Mutating an antibody Fv against a putative bacterial inner membrane protein

The starting design is an antibody Fv modelled with loops from both chains resting on its target, a putative inner membrane protein from bacteria.

Starting design: VH: QVQLVQSGAEVKKPGASVKVSCKASGYTPILSITHWVRQAPGQGLEWMGRIKVYYNKPKYAPRLQDRVTMTRDTSTSTVYMELSSLRSEDTAVYYCARSDLYGKEYWGQGTTVTVSS VL: DVVMTQSPLSLPVTLGQPASISCKSSQSLLLLGRVNLLNWFQQRPGQSPRRLIYEASKRASGVPDRFSGSGSGTDFTLKISRVEAEDVGVYYCMQDYGHPLTFGQGTRLEIK

Target, possibly one domain of the full protein: MTTPCFRYQWDAAKALANRRKHGVSFDVAVGVFRDPLALTIADPAHSETEERWITLGVVPETGLLVVVHTWAEWSENEIDVRMISARRASRREQRDYEGGDL

Predicted complex (target, then binder):
């Protein structure tokens, strides 16, 4: 049984700005990657220098979050994730989470 | 370099079941999703369901959910689709398709299932 | 179910000329206010389908840049800037926003 090894990183200034703006710490937000029902889609606004993803997932005691991040998979079980932004989901996004097939 | 290789053609009688395999070469990323899509002769594409392979989480089209089961075997990198209580309208080519990140998508060669009385 | 309606259903085109296929959905495909979950597939005669476009406008890996997708919400378009002989086949739109995933009826592209 192979458990994924996630390595999370982020810019400290962006993490502080995100917490002030959205009330969500990146330390908590990484929990979305443990939600087996999470939805992950390509971010259409990603820069030409990197591809970004949006993950919509539940973090226990916090609720449904929308997280923008990168994703680099080195092997089947080793993943590097850089957190870019995180916020609580809206009611519409809750319905997207509940109704999606992704 | 990923290839999806499906099991061979099947001829079945009404009321029987069929189990189609879809074996992937190489490793399966955590966010990989494998879909099953069928196409009746001369018709369009019909989505049957998908499985989030790493999480072993299937979800089925409502019209088929009472008759379809999707499973995986991680040791062989294989996904299975089983359709029970076969009818003549289930005659189709059955495809597996795997969606990975970064727009990567792979299709099996298709498996013809013929249901005839 | 989300109903996907394609037009035209038959599309004869002269080699080297552009082609355009419309797809309309019965409801908005815009996820998170940001991402249109609309795909285009090509099926050449006797072959498995192949994804051309995902998220309405992103080309899948290995797809030539003569294929482009556009649109938002409920109205989407696939364009081929210059049709080549290898483009003969049936084109399907598909939504992966709502459950179940659904395809359009298909548009048969033929060289006249």
């Amino acid at each position: 049984m192979t458990t994924p090894c996630f390595r999370y990183q982020w810019d400290a200034a962006k993490a502080l700005a995100n917490r002030r703006k959205h009330g969500v710490s990146f330390d908590v937000a990484v929990g979305v990657f443990r939600d087996p029902l999470a939805l992950t889609i390509a971010d259409p606004a990603h820069s030409e220098t990197e591809e970004r993803w949006i993950t919509l997932g539940v973090v226990p005691e916090t609720g449904l979050l929308v997280v923008v991040h990168t994703w680099a998979e080195w092997s089947e079980n080793e993943i590097d994730v850089r957190m870019i932004s995180a916020r609580r989901a809206s009611r519409r996004e809750q319905r997207d989470y509940e109704g999606g097939d992704l | 370099q990923v290839q999806l290789v499906q099991s061979g053609a099947e001829v079945k009688k009404p009321g029987a079941s069929v189990k189609v395999s879809c074996k992937a070469s190489g490793y399966t990323p955590i966010l990989s999703i494998t879909h099953w899509v069928r196409q009746a002769p001369g018709q369009g594409l019909e989505w049957m369901g998908r499985i989030k392979v790493y999480y072993n989480k299937p979800k089925y089209a409502p019209r088929l959910q009472d008759r379809v089961t999707m499973t995986r075997d991680t040791s062989t990198s294989t996904v299975y689709m089983e359709l029970s209580s076969l009818r003549s309208e289930d005659t189709a080519v059955y495809y597996c398709a795997r969606s990975d990140l970064y727009g990567k998508e792979y299709w099996g060669q298709g498996t013809t299932v013929t249901v005839s009385s | 179910d989300v109903v996907m309606t394609q037009s035209p259903l038959s599309l004869p085109v002269t080699l080297g000329q552009p082609a355009s296929i419309s797809c309309k959905s019965s409801q908005s495909l815009l996820l998170l206010g940001r991402v249109n979950l609309l795909n285009w597939f090509q099926q050449r005669p006797g072959q498995s389908p192949r994804r051309l476009i995902y998220e309405a406008s992103k080309r899948a890996s290995g797809v030539p840049d003569r294929f482009s997708g556009s649109g938002s919400g409920t109205d989407f378009t696939l364009k081929i800037s210059r049709v080549e002989a290898e483009d003969v086949g049936v084109y399907y739109c598909m939504q992966d926003y709502g459950h179940p995933l659904t395809f359009g009826q298909g548009t048969r592209l033929e060289i006249k």

Binder residues carry H: for heavy chain or L: for light chain, target residues have no prefix, and numbering is sequential along each chain. At the outset, CDR-H1 lies against P4, W71 and E73, CDR-H3 covers W53, and CDR-L1 meets I41 and D96. CDR-H2 and CDR-L3 flank the end of the target sequence, D101 and L102. All structures and outcomes here are computed predictions, with no experimental test behind them.

Candidate 1. Problem: With H:K57->Y, is binding to the target tightened or loosened? Solution: Tightened, according to the prediction. The CDR-H2 lysine only grazes P36, whereas tyrosine rests against L37, and nearby H:K52 gains a hydrogen bond to the P36 backbone. An aromatic ring probably suits this nonpolar stretch of loop better than a charge does. This becomes the running best.

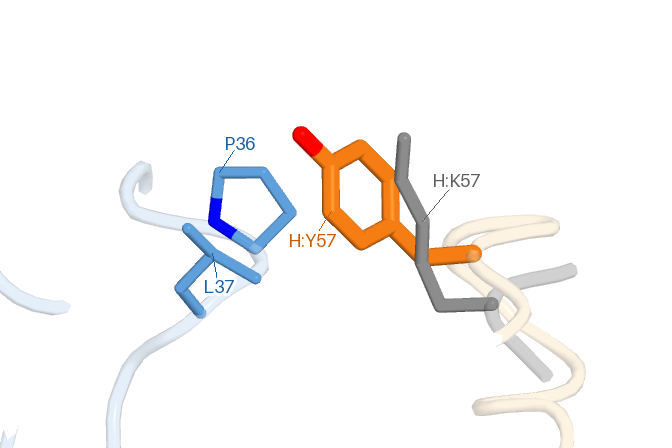
H:K57->Y beside P36 and L37, with the old side chain gray, the new one orange and target residues blue. The close-ups each come from a single predicted structure, whose polar contacts are dashed; the text counts only contacts that most of the models share.

Candidate 2. Problem: Is binding enhanced by the H:L101->I variant? Solution: Yes, predicted binding is greatly enhanced. Both side chains contact T40 and W53 from CDR-H3, so the local partners do not explain the gain. Elsewhere, H:Y102 gains a hydrogen bond to E73, H:Y55 meets D35 and H:K52 settles against L102. Isoleucine branches closer to the backbone and may steady the loop. The mutation is kept.

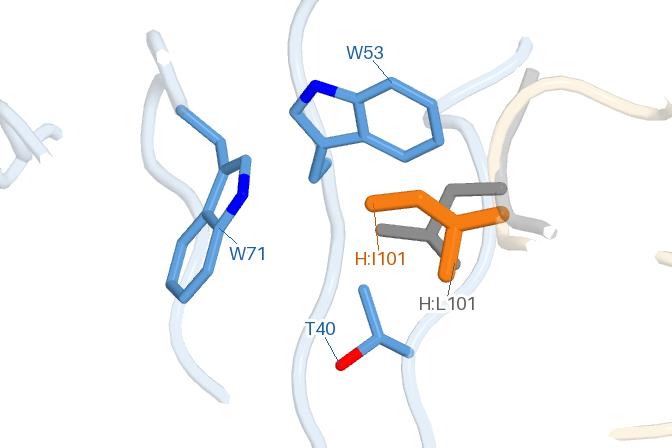
H:L101->I with target residues T40, W53 and W71.

Candidate 3. Problem: I'm deciding whether to order L:L37->V. Does it bind better or worse than the running best? Solution: Neither; it is predicted to be about the same. The shorter valine in CDR-L1 hardly reaches L102, which leucine lies against. Two packing contacts elsewhere lapse, while L:L32 gains one with D96. Close contact from this position seems dispensable, and leucine stays.

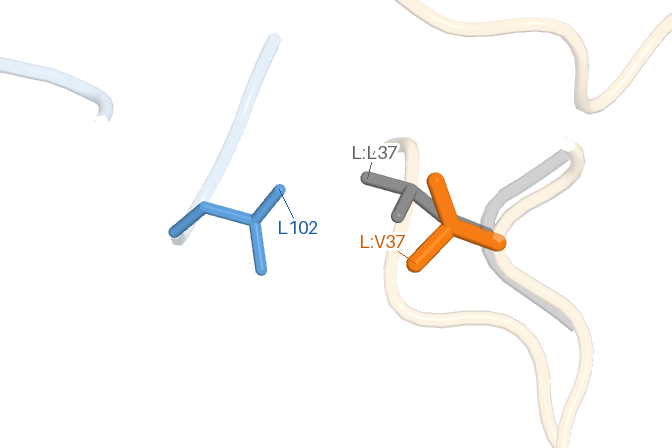
L:L37->V near target residue L102.

Candidate 4. Problem: With H:I101->P, is binding tightened or loosened? Solution: Loosened, by the look of the model. Proline keeps isoleucine's contact with W53 but gives up T40, and heavy-chain packing against D35, D101 and L102 also goes. Its compact ring may fill the space less well or constrain CDR-H3 unhelpfully. Isoleucine remains.

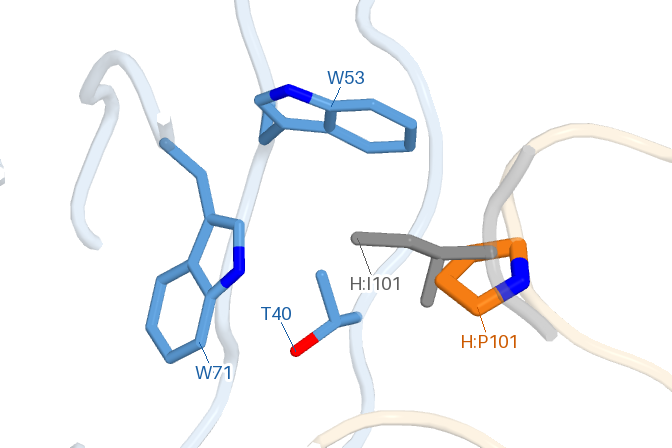
H:I101->P with target residues T40, W53 and W71.

Candidate 5. Problem: Is binding enhanced by L:L30->Q? Solution: No, computed binding is essentially unaltered. Leucine and glutamine alike only brush R92 and D96 on the target's helix. This CDR-L1 position is probably too peripheral for the added polarity to matter, and the running best is unchanged.

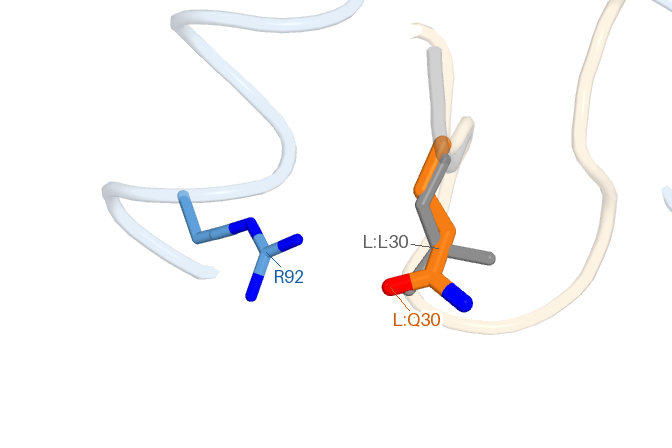
L:L30->Q near target residue R92.

Candidate 6. Problem: I'm considering H:P29->K. Does it bind better or worse than the running best? Solution: Much worse; predicted binding drops sharply. Neither residue makes more than glancing contact with E73, but H:I30 loses its backbone hydrogen bond to E73, H:L31 leaves T40 and H:K52 stops packing against L102. Proline probably shapes CDR-H1 for its neighbours, a job flexible lysine does poorly. Proline stays.

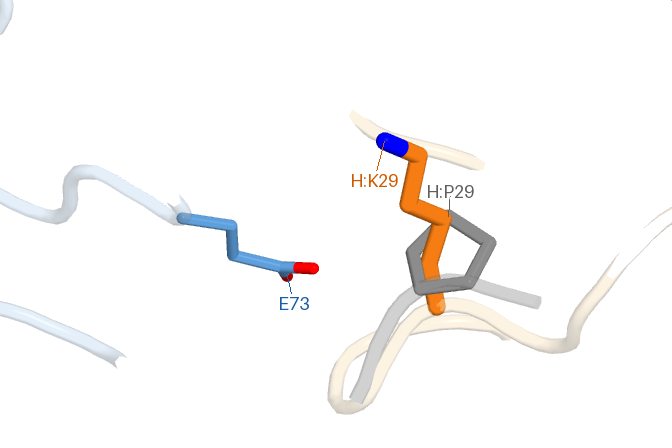
H:P29->K near target residue E73.

Candidate 7. Problem: With H:Y102->A, is binding tightened or loosened? Solution: Greatly loosened, in the model. The CDR-H3 tyrosine lies on W53 and hydrogen bonds to E73, while alanine retains only the W53 contact. New contacts elsewhere with W71, P44 and A42 accompany losses at D35, D101 and L102. A methyl group apparently cannot replace a broad ring with a polar tip, so the mutation is dropped.

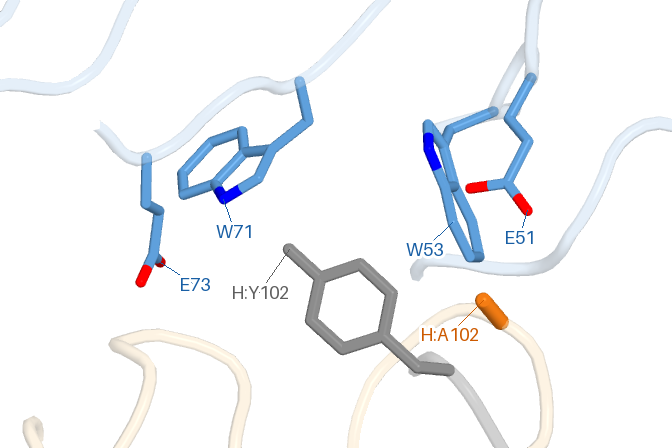
H:Y102->A among target residues E51, W53, W71 and E73.

Candidate 8. Problem: Is binding enhanced by the H:Y27->R variant? Solution: No, it is expected to be essentially unaltered. In CDR-H1, tyrosine touches E73 and hydrogen bonds to it; arginine forms a salt bridge with E73 and leans on E76. Trading one polar interaction for another seems to bring no net benefit on this acidic patch. Arginine is not carried forward.

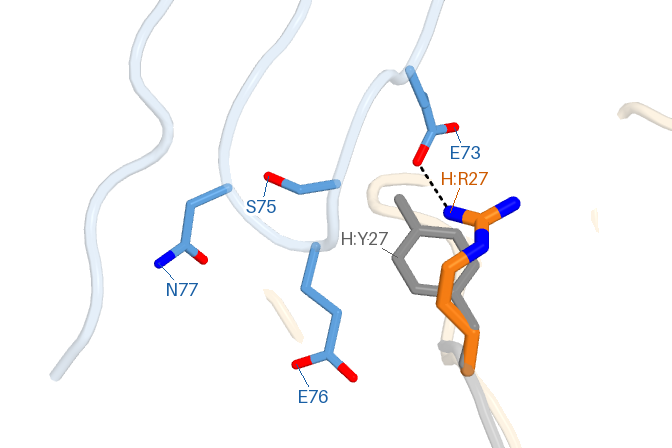
H:Y27->R with target residues E73, S75, E76 and N77.

Candidate 9. Problem: If I order L:L101->H, should I expect better or worse binding than the running best? Solution: Better; predicted binding improves. Leucine in CDR-L3 merely rests against D101, whereas histidine also hydrogen bonds to its backbone. L:Y97 gains a backbone hydrogen bond to D101 and L:R34 reaches I41, though some heavy-chain contacts with D101 and L102 disappear. A polar ring plausibly suits this acidic tail better. This is the new running best.

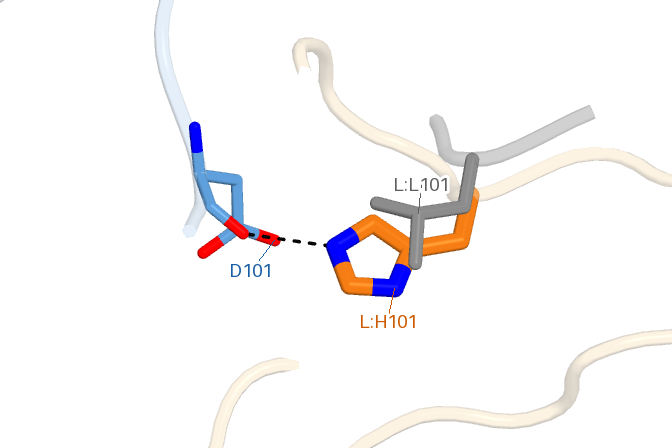
L:L101->H beside target residue D101.

Candidate 10. Problem: With H:Y27->N, L:D96->G and L:H99->A together, is binding tightened or loosened? Solution: Tightened, the model suggests. H:N27 keeps contact with E76 but lets go of E73. In CDR-L3, L:A99 still touches D101 without histidine's hydrogen bond, and L:G96, like the aspartate, only skims D101 and L102. Meanwhile, L102 gains packing from H:I33 and L:L31 and a backbone hydrogen bond from H:K52. Removing a negative charge near D101 might help, but no mutation can be credited alone. All three are carried forward.

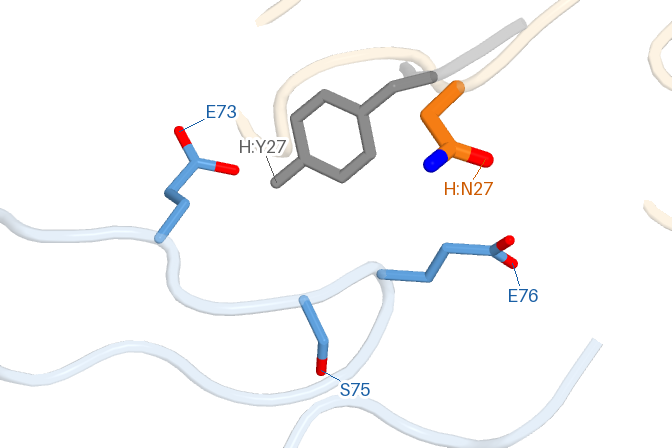
H:Y27->N with target residues E73, S75 and E76.

Candidate 11. Problem: Is binding enhanced by H:Y102->I? Solution: No, predicted binding is diminished. Isoleucine preserves the W53 contact but cannot hydrogen bond to E73. H:I30 trades W71 for N77, and H:I33 and H:K52 lose contacts with L102. As with alanine, touching W53 appears insufficient without tyrosine's ring and hydroxyl. Tyrosine is retained.

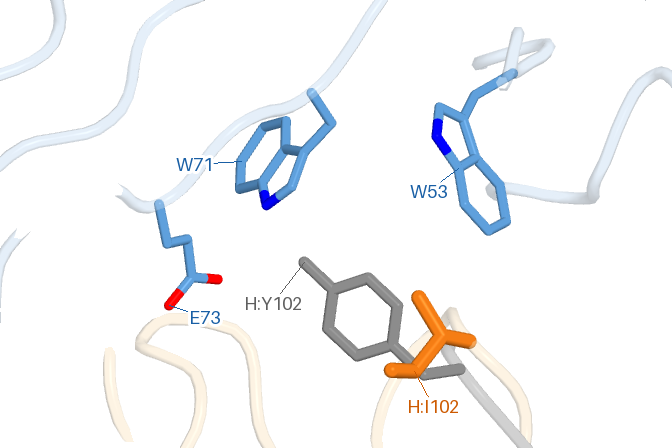
H:Y102->I among target residues W53, W71 and E73.

Candidate 12. Problem: I'm deciding whether to order H:R50->H. Does it bind better or worse than the running best? Solution: Worse; modelled binding drops. The CDR-H2 arginine's salt bridge with D101 gives way to a hydrogen bond. L:H101 also loses a hydrogen bond to D101, and H:I33 parts from L102. Shorter and mostly neutral, histidine is probably a poorer partner for the carboxylate from here. Arginine stays.

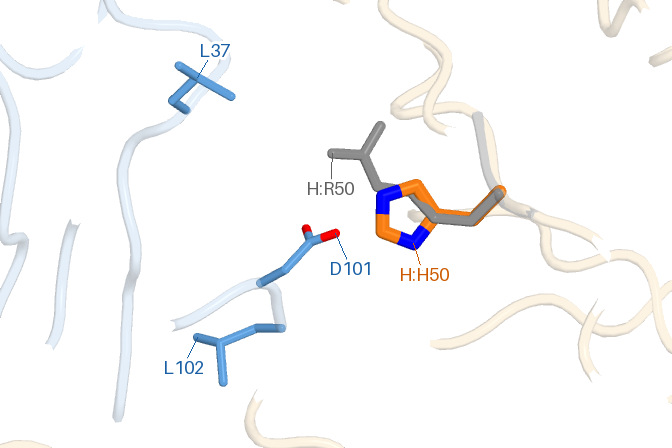
H:R50->H with target residues L37, D101 and L102.

Candidate 13. Problem: With H:K52->F, L:L30->E and L:A99->H, is binding tightened or loosened? Solution: It is predicted to be greatly loosened. Beforehand, H:K52 hydrogen bonds to the backbones of P36 and L102, L:L30 grazes R92 and D96, and L:A99 touches D101. The variant cannot be placed reliably on the target, so its contacts are unknown. Losing the lysine's bridge is a plausible cause, but the three effects cannot be separated. None is kept.

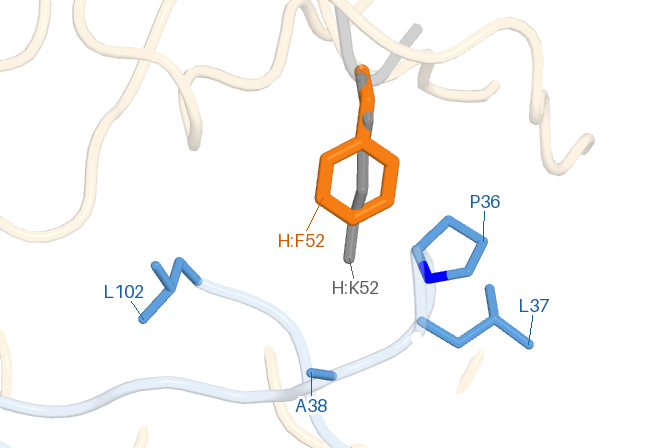
H:K52->F with target residues P36, L37, A38 and L102.

Candidate 14. Problem: Is binding enhanced by the H:Y54->F variant? Solution: No, the prediction is essentially unaltered. Both rings sit against P4 from CDR-H2; phenylalanine also reaches F6, while H:I33 loses touch with L102. The hydroxyl seems unnecessary on this nonpolar patch. The running best stands.

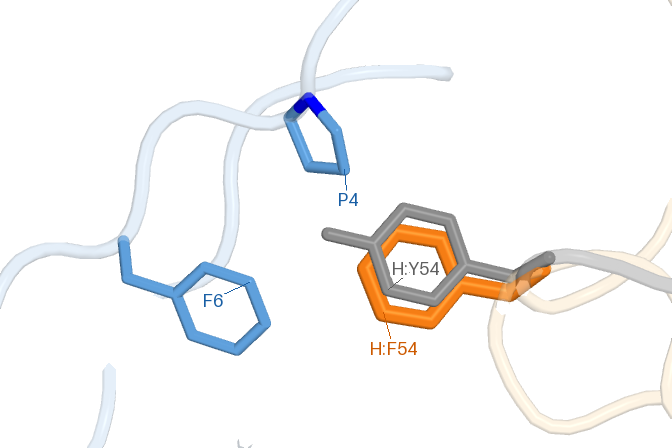
H:Y54->F beside target residues P4 and F6.

Candidate 15. Problem: I'm weighing up H:N27->M. Does it bind better or worse than the running best? Solution: Neither; computed binding is about the same. Methionine keeps asparagine's contact with E76 and adds S75. Together with the arginine result, this suggests a tolerant position at the rim of the interface. Asparagine remains.

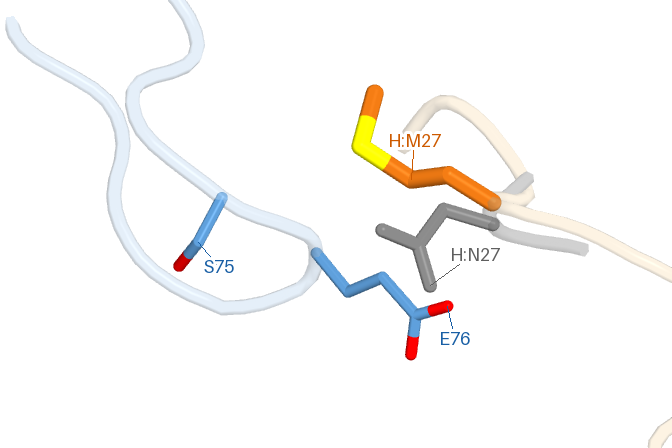
H:N27->M beside target residues S75 and E76.

The overall best is candidate 10, which carries H:Y27->N, H:K57->Y, H:L101->I, L:D96->G, L:H99->A and L:L101->H. It is predicted to bind far better than the start, with a confidently modelled interface.

Final design: VH: QVQLVQSGAEVKKPGASVKVSCKASGNTPILSITHWVRQAPGQGLEWMGRIKVYYNYPKYAPRLQDRVTMTRDTSTSTVYMELSSLRSEDTAVYYCARSDIYGKEYWGQGTTVTVSS VL: DVVMTQSPLSLPVTLGQPASISCKSSQSLLLLGRVNLLNWFQQRPGQSPRRLIYEASKRASGVPDRFSGSGSGTDFTLKISRVEAEDVGVYYCMQGYGAPHTFGQGTRLEIK

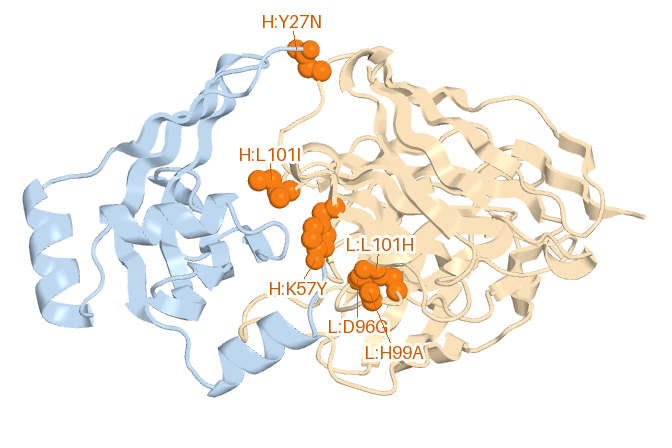
The final complex, with the target pale blue, the binder pale orange and side chains that differ from the start as orange spheres.

What does this target want from a binder? On the strands bearing T40, W53 and E73, the predictions favor isoleucine at H:101 and tyrosine at H:102, pairing nonpolar packing with a hydrogen bond. They also favor proline at H:29, probably for loop shape, and tyrosine at H:57 against P36 and L37.

Around D101 and L102, they favor hydrogen-bond donors: a long, positive arginine at H:50 and histidine at L:101. Lysine at H:52 and glycine at L:96 fit that picture, though the evidence for each comes only from combined mutations. H:27, H:54, L:30 and L:37 tolerate the single substitutions tried.

The predictions argue against lysine at H:29, proline at H:101, aliphatic replacements for H:Y102, and giving up the salt bridge to D101.